The binder covered a mostly helical face of a DUF3489 domain-containing protein from Sphingomonadales, a surface where small side chains and a histidine lie among several positively charged residues, with a strand along one edge. The starting design was a helical minibinder of 87 residues. All structures and outcomes here were computed, with each verdict resting on a predicted interface and none on an experiment.

Target sequence: MTDTTTVEAVPKEKRQTKASKVEALLARNAGATLEQMCEATGWQAHTCRAFMSGLRKKGREIVRETGKAGQSNYRFGAVKAATKAS

Starting binder sequence: SNYLSRREFERIMRITMKFFSMMPYPEDMAEVAIDIYEYVTGRKLGRRRRRAYREVLRVLRRYGGFPSYGDMRRAVREIIRIIMRYQ

Backbone model:
């Protein structure tokens, strides 16, 4: 009974899912370009666009702005006001 | 020459129709259609992408929606042919 059972190594911290990475980028005040979202996830461009389209379908506003070089920048807009009990 | 092989055409068709079924916004659909074309063919439209986008968007807005799978397939075929002109 001399085998040392090491205390289980501290689990790796939770990894952001690819979806949560895109959501974090969209949540920044500066937002993100499509290229930045693709780089962060490894997704193809059409996959990133479809993901954003799905968020819009669920009621999340995503504002699209065209930059100087013609690239589009994306960020969350105002999502909704909380309903106040009164 | 700006030909698509039958295999490329059908692959673009299949993927595009899948994505169109998930998105109701013609602006997104127009961008996605071009993205899928470039992905499958490995060819970029480059500076002509903007004009292709406007023409594809105009077609999508004219359809207004797709009452049947056959109508969607017909629309996507038209869109692929448009994008090919801007290659």
């Amino acid at each position: 009974m001399t085998d040392t059972t090491t205390v289980e190594a501290v689990p790796k911290e939770k990894r952001q899912t690819k979806a949560s990475k895109v959501e974090a980028l969209l949540a920044r005040n500066a937002g993100a370009t499509l290229e930045q979202m693709c780089e962060a996830t490894g997704w193809q461009a059409h996959t990133c666009r479809a993901f954003m389209s799905g968020l819009r379908k669920k009621g999340r506003e995503i504002v699209r702005e065209t930059g100087k070089a013609g690239q589009s920048n994306y960020r969350f807009g105002a999502v909704k006001a909380a309903t106040k009990a009164s | 020459s700006n030909y698509l092989s039958r295999r490329e055409f059908e692959r673009i068709m299949r993927i595009t129709m899948k994505f169109f079924s998930m998105m109701p916004y013609p602006e997104d659909m127009a961008e996605v259609a071009i993205d899928i074309y470039e992905y499958v063919t490995g060819r970029k439209l480059g500076r002509r992408r903007r004009r292709a986008y406007r023409e594809v968007l105009r077609v999508l807005r004219r359809y207004g929606g797709f009452p049947s799978y056959g109508d969607m397939r017909r629309a996507v075929r038209e869109i692929i042919r448009i994008i090919m002109r801007y290659q």

In the starting model, binder Phe19 in helix 1 lay against target His46 and Ala50, and the following loop reached target Ser53, Arg56 and Lys57. Helix 2 of the binder placed Val32, Ile36 and Tyr39 around target His46, while its Asp28, Glu31 and Asp35 formed salt bridges with target arginines. Each design was built on the current lead, initially this sequence, and compared with it.

Design 1 combined F19Y with R49Y and scored below the starting binder. Tyr19 kept the phenylalanine's contacts and added a hydrogen bond to target Thr47. In helix 3, binder Arg49 had been close to the target's own Arg49, whereas the tyrosine only grazed it. A new hydrogen bond and the removal of a like charge both looked favorable, so the contacts did not explain the decline.

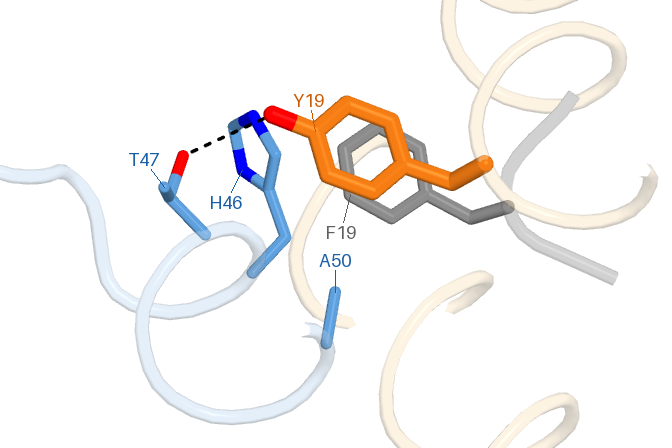
F19Y beside target His46, Thr47 and Ala50, with the old side chain in gray, the new one in orange and target residues in blue. Throughout, dashed lines are the polar contacts of just the one model drawn; the text counts only contacts that most of the models share.

Design 2 carried F19Y alone and was about as likely to bind, by the model, as the starting binder. The ring still rested on target His46 and Ala50, this time without the bond to Thr47. The added hydroxyl appeared to be tolerated but of little use by itself.

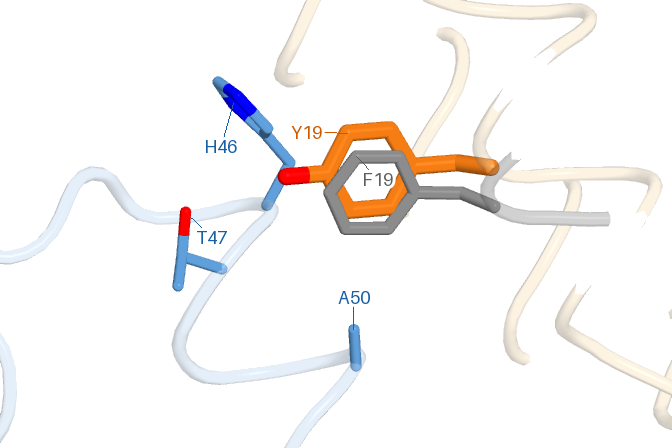
F19Y with target His46, Thr47 and Ala50.

In design 3, F19Y was paired with P24A, and the pair was expected to enhance affinity greatly. Tyr19 both packed against target Thr47 and hydrogen-bonded to it. Ala24, in the loop, kept the proline's contact with target Lys57, while binder Met23 lost contact with target Ser53. Because F19Y alone had been neutral, the gain pointed to P24A, at least alongside Tyr19. Removing proline's backbone constraint may have let the loop settle more favorably. This design became the current lead.

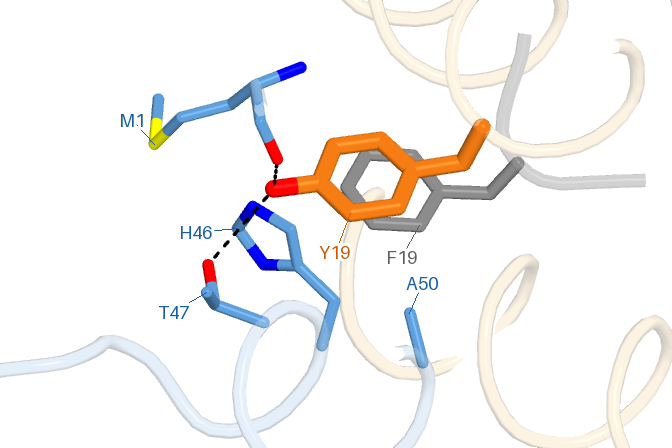
F19Y near target His46, Thr47 and Ala50.

Design 4 introduced E27D, E31R and D35E in helix 2 and scored far below the current lead. No reliable binding arrangement was predicted. Binder Glu27 had made no consistent contact, but Glu31 had paired with target Arg64 and Asp35 with target Arg49. An arginine at position 31 would face two positive side chains, a plausible cause, although the three substitutions were not separated.

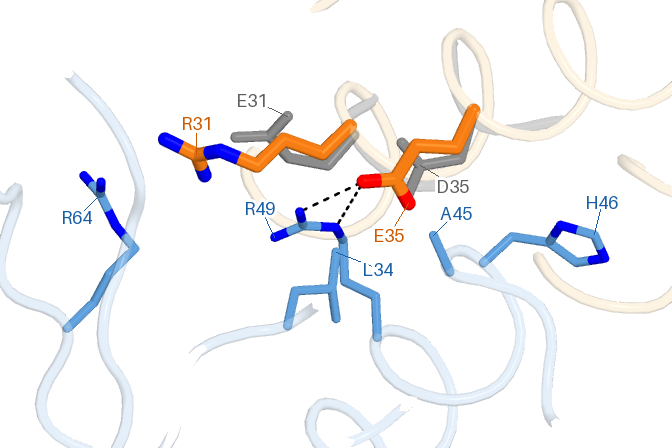
D35E and E31R near target Ala45, His46, Arg49 and Arg64.

Design 5 tested R49Y alone, which was expected to hurt considerably. The like-charge pairing again gave way to a glancing contact with target Arg49, and binder Asp35 gained packing against that residue. Farther away, binder Ala24 lost contact with target Lys57, and binder Tyr25 lost its hydrogen bond to the backbone of target Arg56. In this background, the tyrosine may have shifted the binder enough to loosen the loop's hold.

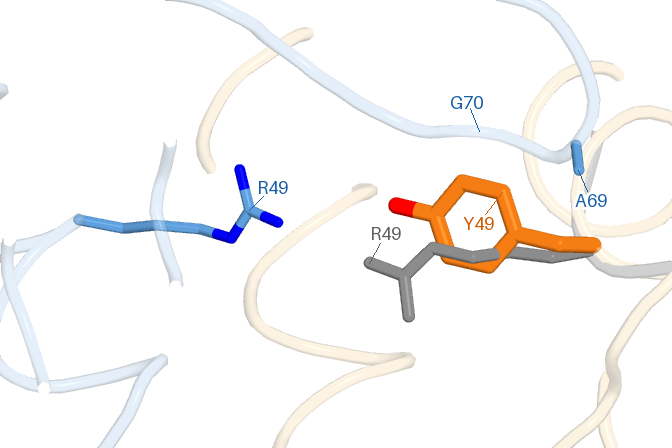
R49Y near target Arg49, Ala69 and Gly70, with the old binder superimposed on the new pose.

Design 6, with D35L in helix 2, scored level with the current lead. The aspartate had touched target Ala45 and His46 and formed a salt bridge with target Arg49. Leucine packed against all three and also reached target Leu34. Binder Asp28 took up a salt bridge with target Arg49, although Tyr25 lost its backbone hydrogen bond. The wider nonpolar contact seemed roughly to offset the losses, and the substitution was not retained.

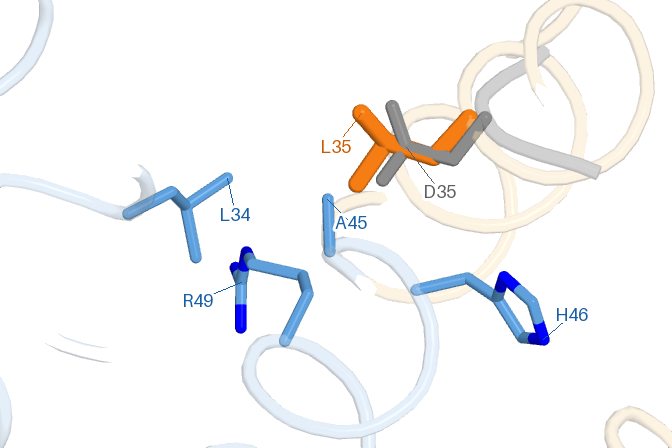
D35L among target Leu34, Ala45, His46 and Arg49.

With R48G and R49Y, design 7 was much less likely to bind, by the model. It yielded no dependable pose. Binder Arg48 had lacked any regular target contact, but glycine could have destabilized helix 3, compounding a substitution that had already scored poorly alone.

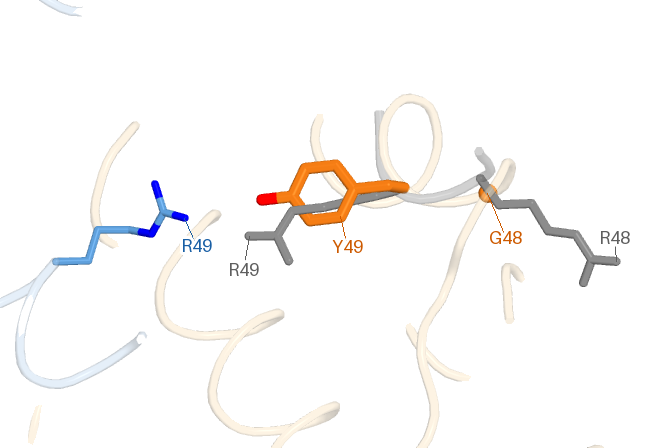
R49Y and R48G near target Arg49, with the variant superimposed on the earlier design's pose.

Design 8 carried M13R in helix 1, and predicted affinity was essentially unchanged. Neither side chain made a lasting contact with the target, consistent with a position outside the interface. The current lead stayed in place.

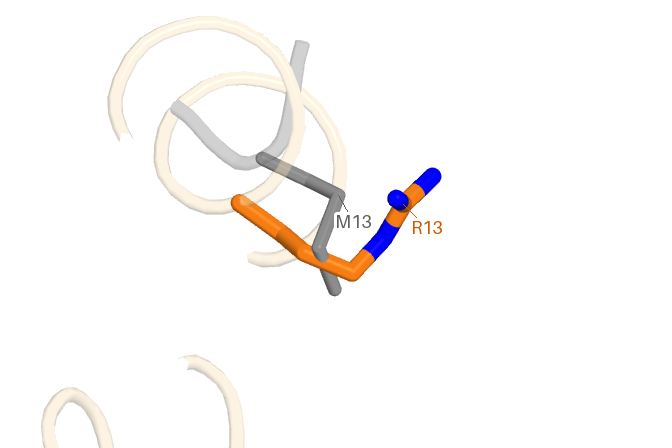
M13R, with no target residue close enough to be drawn.

Design 9 brought together Y19F, M22F and E27L, a set expected to reduce affinity sharply. The model could not place the binder with confidence. Y19F removed the hydroxyl that had bonded to target Thr47, M22F put a rigid ring where methionine had brushed target Lys57, and E27L removed an acid from a helix facing a basic surface. Phenylalanine had been acceptable at position 19 in the starting binder, so the missing hydroxyl alone was an unconvincing explanation.

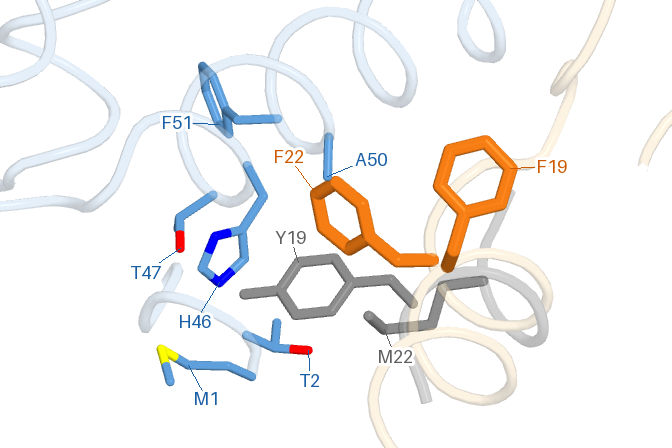
Y19F and M22F near target His46, Thr47, Ala50 and Phe51, with the variant superimposed on the earlier design's pose.

Design 10 combined R6S, D35L and R49Y and scored above the current lead. Position 6, in helix 1, stayed out of steady contact. Leu35 again traded the aspartate's salt bridge for packing that extended to target Leu34, and binder Asp28 again paired with target Arg49. Binder Tyr49 lightly touched target Arg64, and the loop contacts survived. D35L alone had been neutral and R49Y alone unfavorable, so the two may have depended on each other, though a contribution from R6S could not be excluded. All three were carried forward.

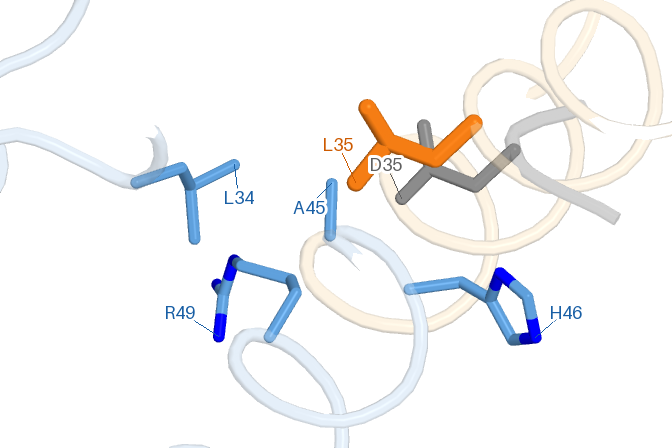
D35L against target Leu34, Ala45, His46 and Arg49.

In design 11, L35V made binding far less likely, by the model. No well-defined complex emerged. Leucine had spanned target Leu34, Ala45, His46 and Arg49. Valine is also nonpolar, but it is shorter, branches next to the backbone and is less suited to a helix, so it probably could not fill the same space.

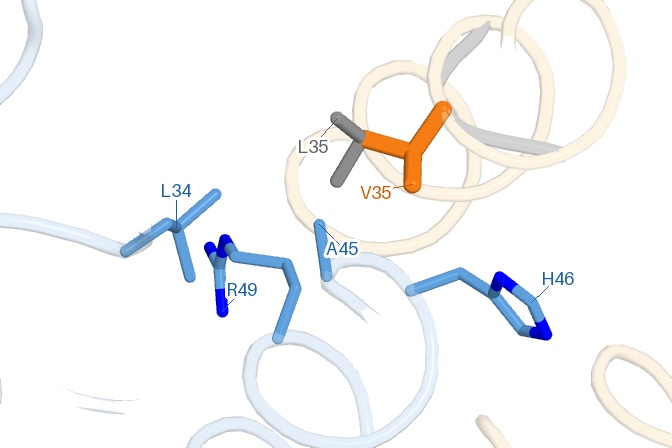
L35V near target Leu34, Ala45, His46 and Arg49, with the variant superimposed on the earlier design's pose.

Design 12 made the neighboring substitution I36L and scored well below the current lead. Leucine touched target His46 as isoleucine had, but binder Tyr19 lost both its packing and its hydrogen bond with target Thr47. Since these side chains differ only in branching, the result suggested that the shape at position 36 helped to position the binder around the histidine.

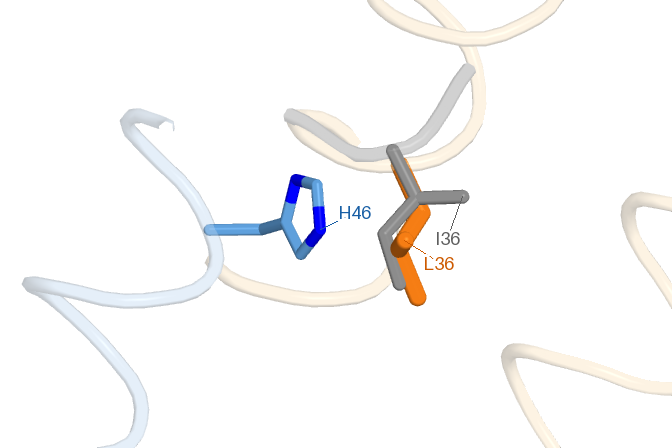
I36L beside target His46.

Design 13 carried I15D and I36R, which together were expected to hurt badly. The predicted placement was unreliable. Binder Ile36 had rested on target His46, and Ile15 in helix 1 had just reached it. Two charged side chains may have disrupted this nonpolar seat or the packing between the binder's helices, but their separate effects were unknown.

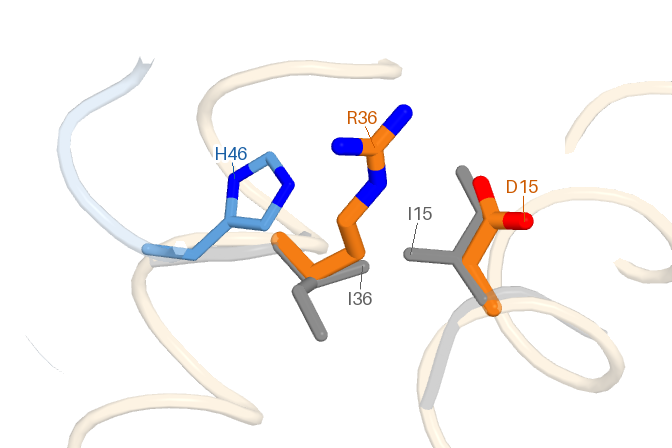
I36R and I15D near target His46, with the variant superimposed on the earlier design's pose.

The single substitution in design 14, Y53E in helix 3, was expected to enhance affinity. The tyrosine had made only marginal contact with target Arg64, on the strand, whereas glutamate formed a salt bridge with it. Binder Tyr19 lost its packing on target Thr47 but kept the hydrogen bond. Charge complementarity at the edge of the site was the likely source of the gain, and this design became the current lead.

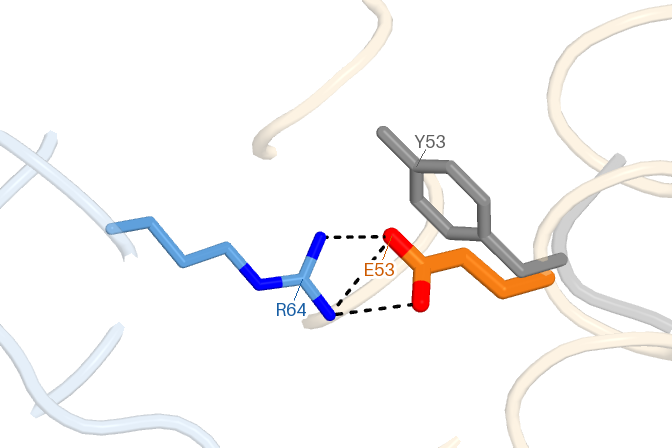
Y53E beside target Arg64.

Design 15, comprising Y25P, Y37F and E53Y, scored far below the current lead. It gave no trustworthy pose. Binder Tyr25 had lain against target Arg56 and Lys57 and hydrogen-bonded to the backbone of Arg56, contacts that a small, rigid proline was unlikely to reproduce. E53Y removed the acid paired with target Arg64, while Tyr37 in helix 2 had made no steady contact. The loss could not be assigned to any one substitution.

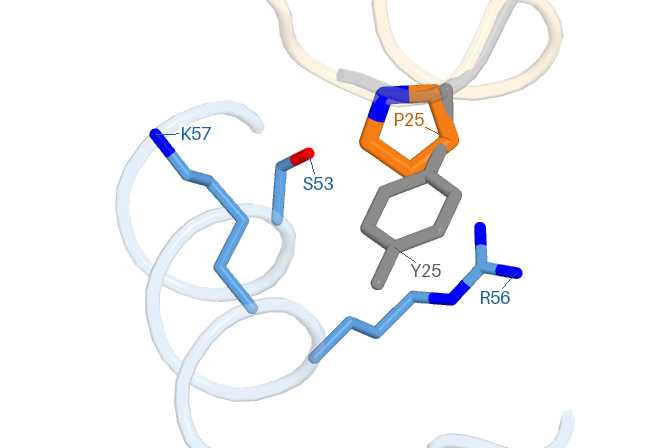
Y25P near target Ser53, Arg56 and Lys57, with the variant superimposed on the earlier design's pose.

For design 16, L35D and R50E were expected to reduce affinity substantially. Asp35 restored a salt bridge with target Arg49 but did not reach target Leu34. Binder Asp28 lost its own bridge to that arginine, along with packing on target Arg49 and Arg56. In helix 3, Glu50 failed to keep the contact that arginine had made with target Thr66. Added negative charge thus did not appear to be useful everywhere, even against a basic surface.

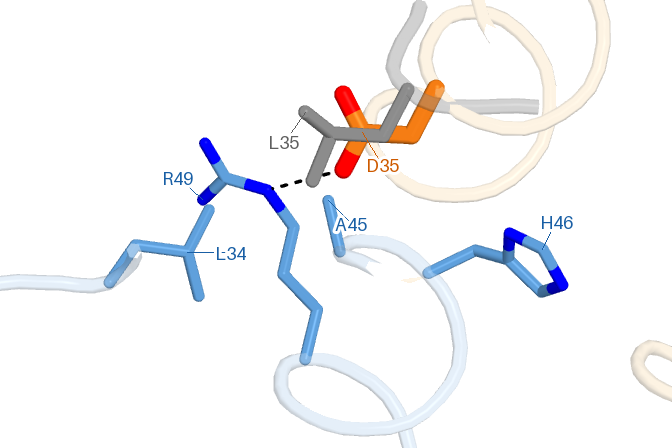
L35D with target Leu34, Ala45, His46 and Arg49.

Design 17 paired L35D with E53Y and was much less likely to bind, by the model. Asp35 again displaced binder Asp28 as a partner of target Arg49 and missed target Leu34. Tyr53 formed no steady contact in place of the salt bridge, and binder Glu31 lost its packing on target Arg64, although binder Met23 regained contact with target Ser53. Like design 5, this low-scoring variant had Asp35 together with Tyr49, supporting the inference that leucine mattered most when that tyrosine was present.

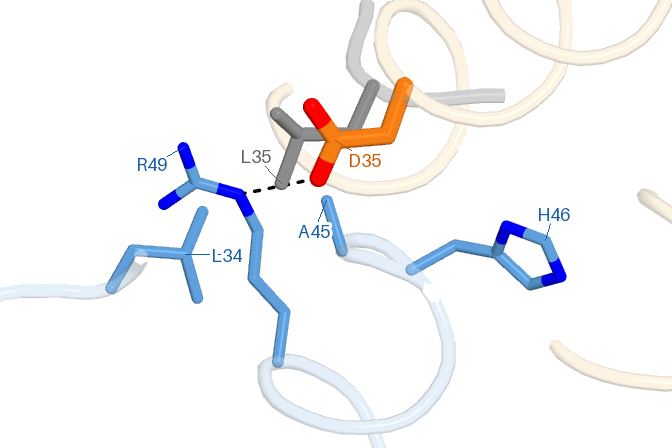
L35D near target Leu34, Ala45, His46 and Arg49.

Design 14 was the best overall, carrying R6S, F19Y, P24A, D35L, R49Y and Y53E. It scored far above the starting binder, and its interface was predicted with confidence.

Final binder sequence: SNYLSSREFERIMRITMKYFSMMAYPEDMAEVAILIYEYVTGRKLGRRYRRAEREVLRVLRRYGGFPSYGDMRRAVREIIRIIMRYQ

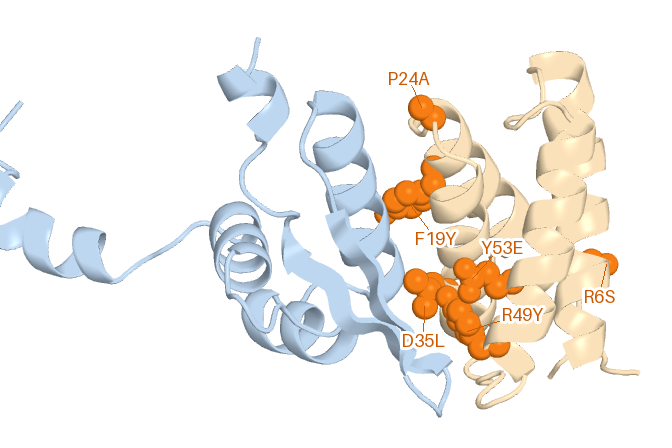
The whole final complex, with the target in pale blue, the binder in pale orange and side chains that differ from the start as orange spheres.

The predictions favored a closely fitted, largely nonpolar patch around target Ala45, His46 and Ala50. On the binder, this meant an aromatic ring at position 19, whose hydroxyl in tyrosine could reach target Thr47, together with Val32, Leu35, Ile36 and Tyr39. Leucine at position 35 was preferred in the company of Tyr49. In the loop, alanine was favored over proline at position 24, beside a Tyr25 that lay on target Arg56 and Lys57. Acidic side chains suited positions where they met target arginines: Asp28 with Arg49 and Arg56, Glu31 with Arg49 and Arg64, and Glu53 with Arg64.

The predictions disfavored even conservative changes in the nonpolar patch, namely valine at binder position 35 and leucine at 36, as well as Tyr49 combined with Asp35. On weaker evidence from combined substitutions, they also argued against charges at positions 15 and 36, a positive charge at 31, an acid at 50, proline at 25 and glycine at 48.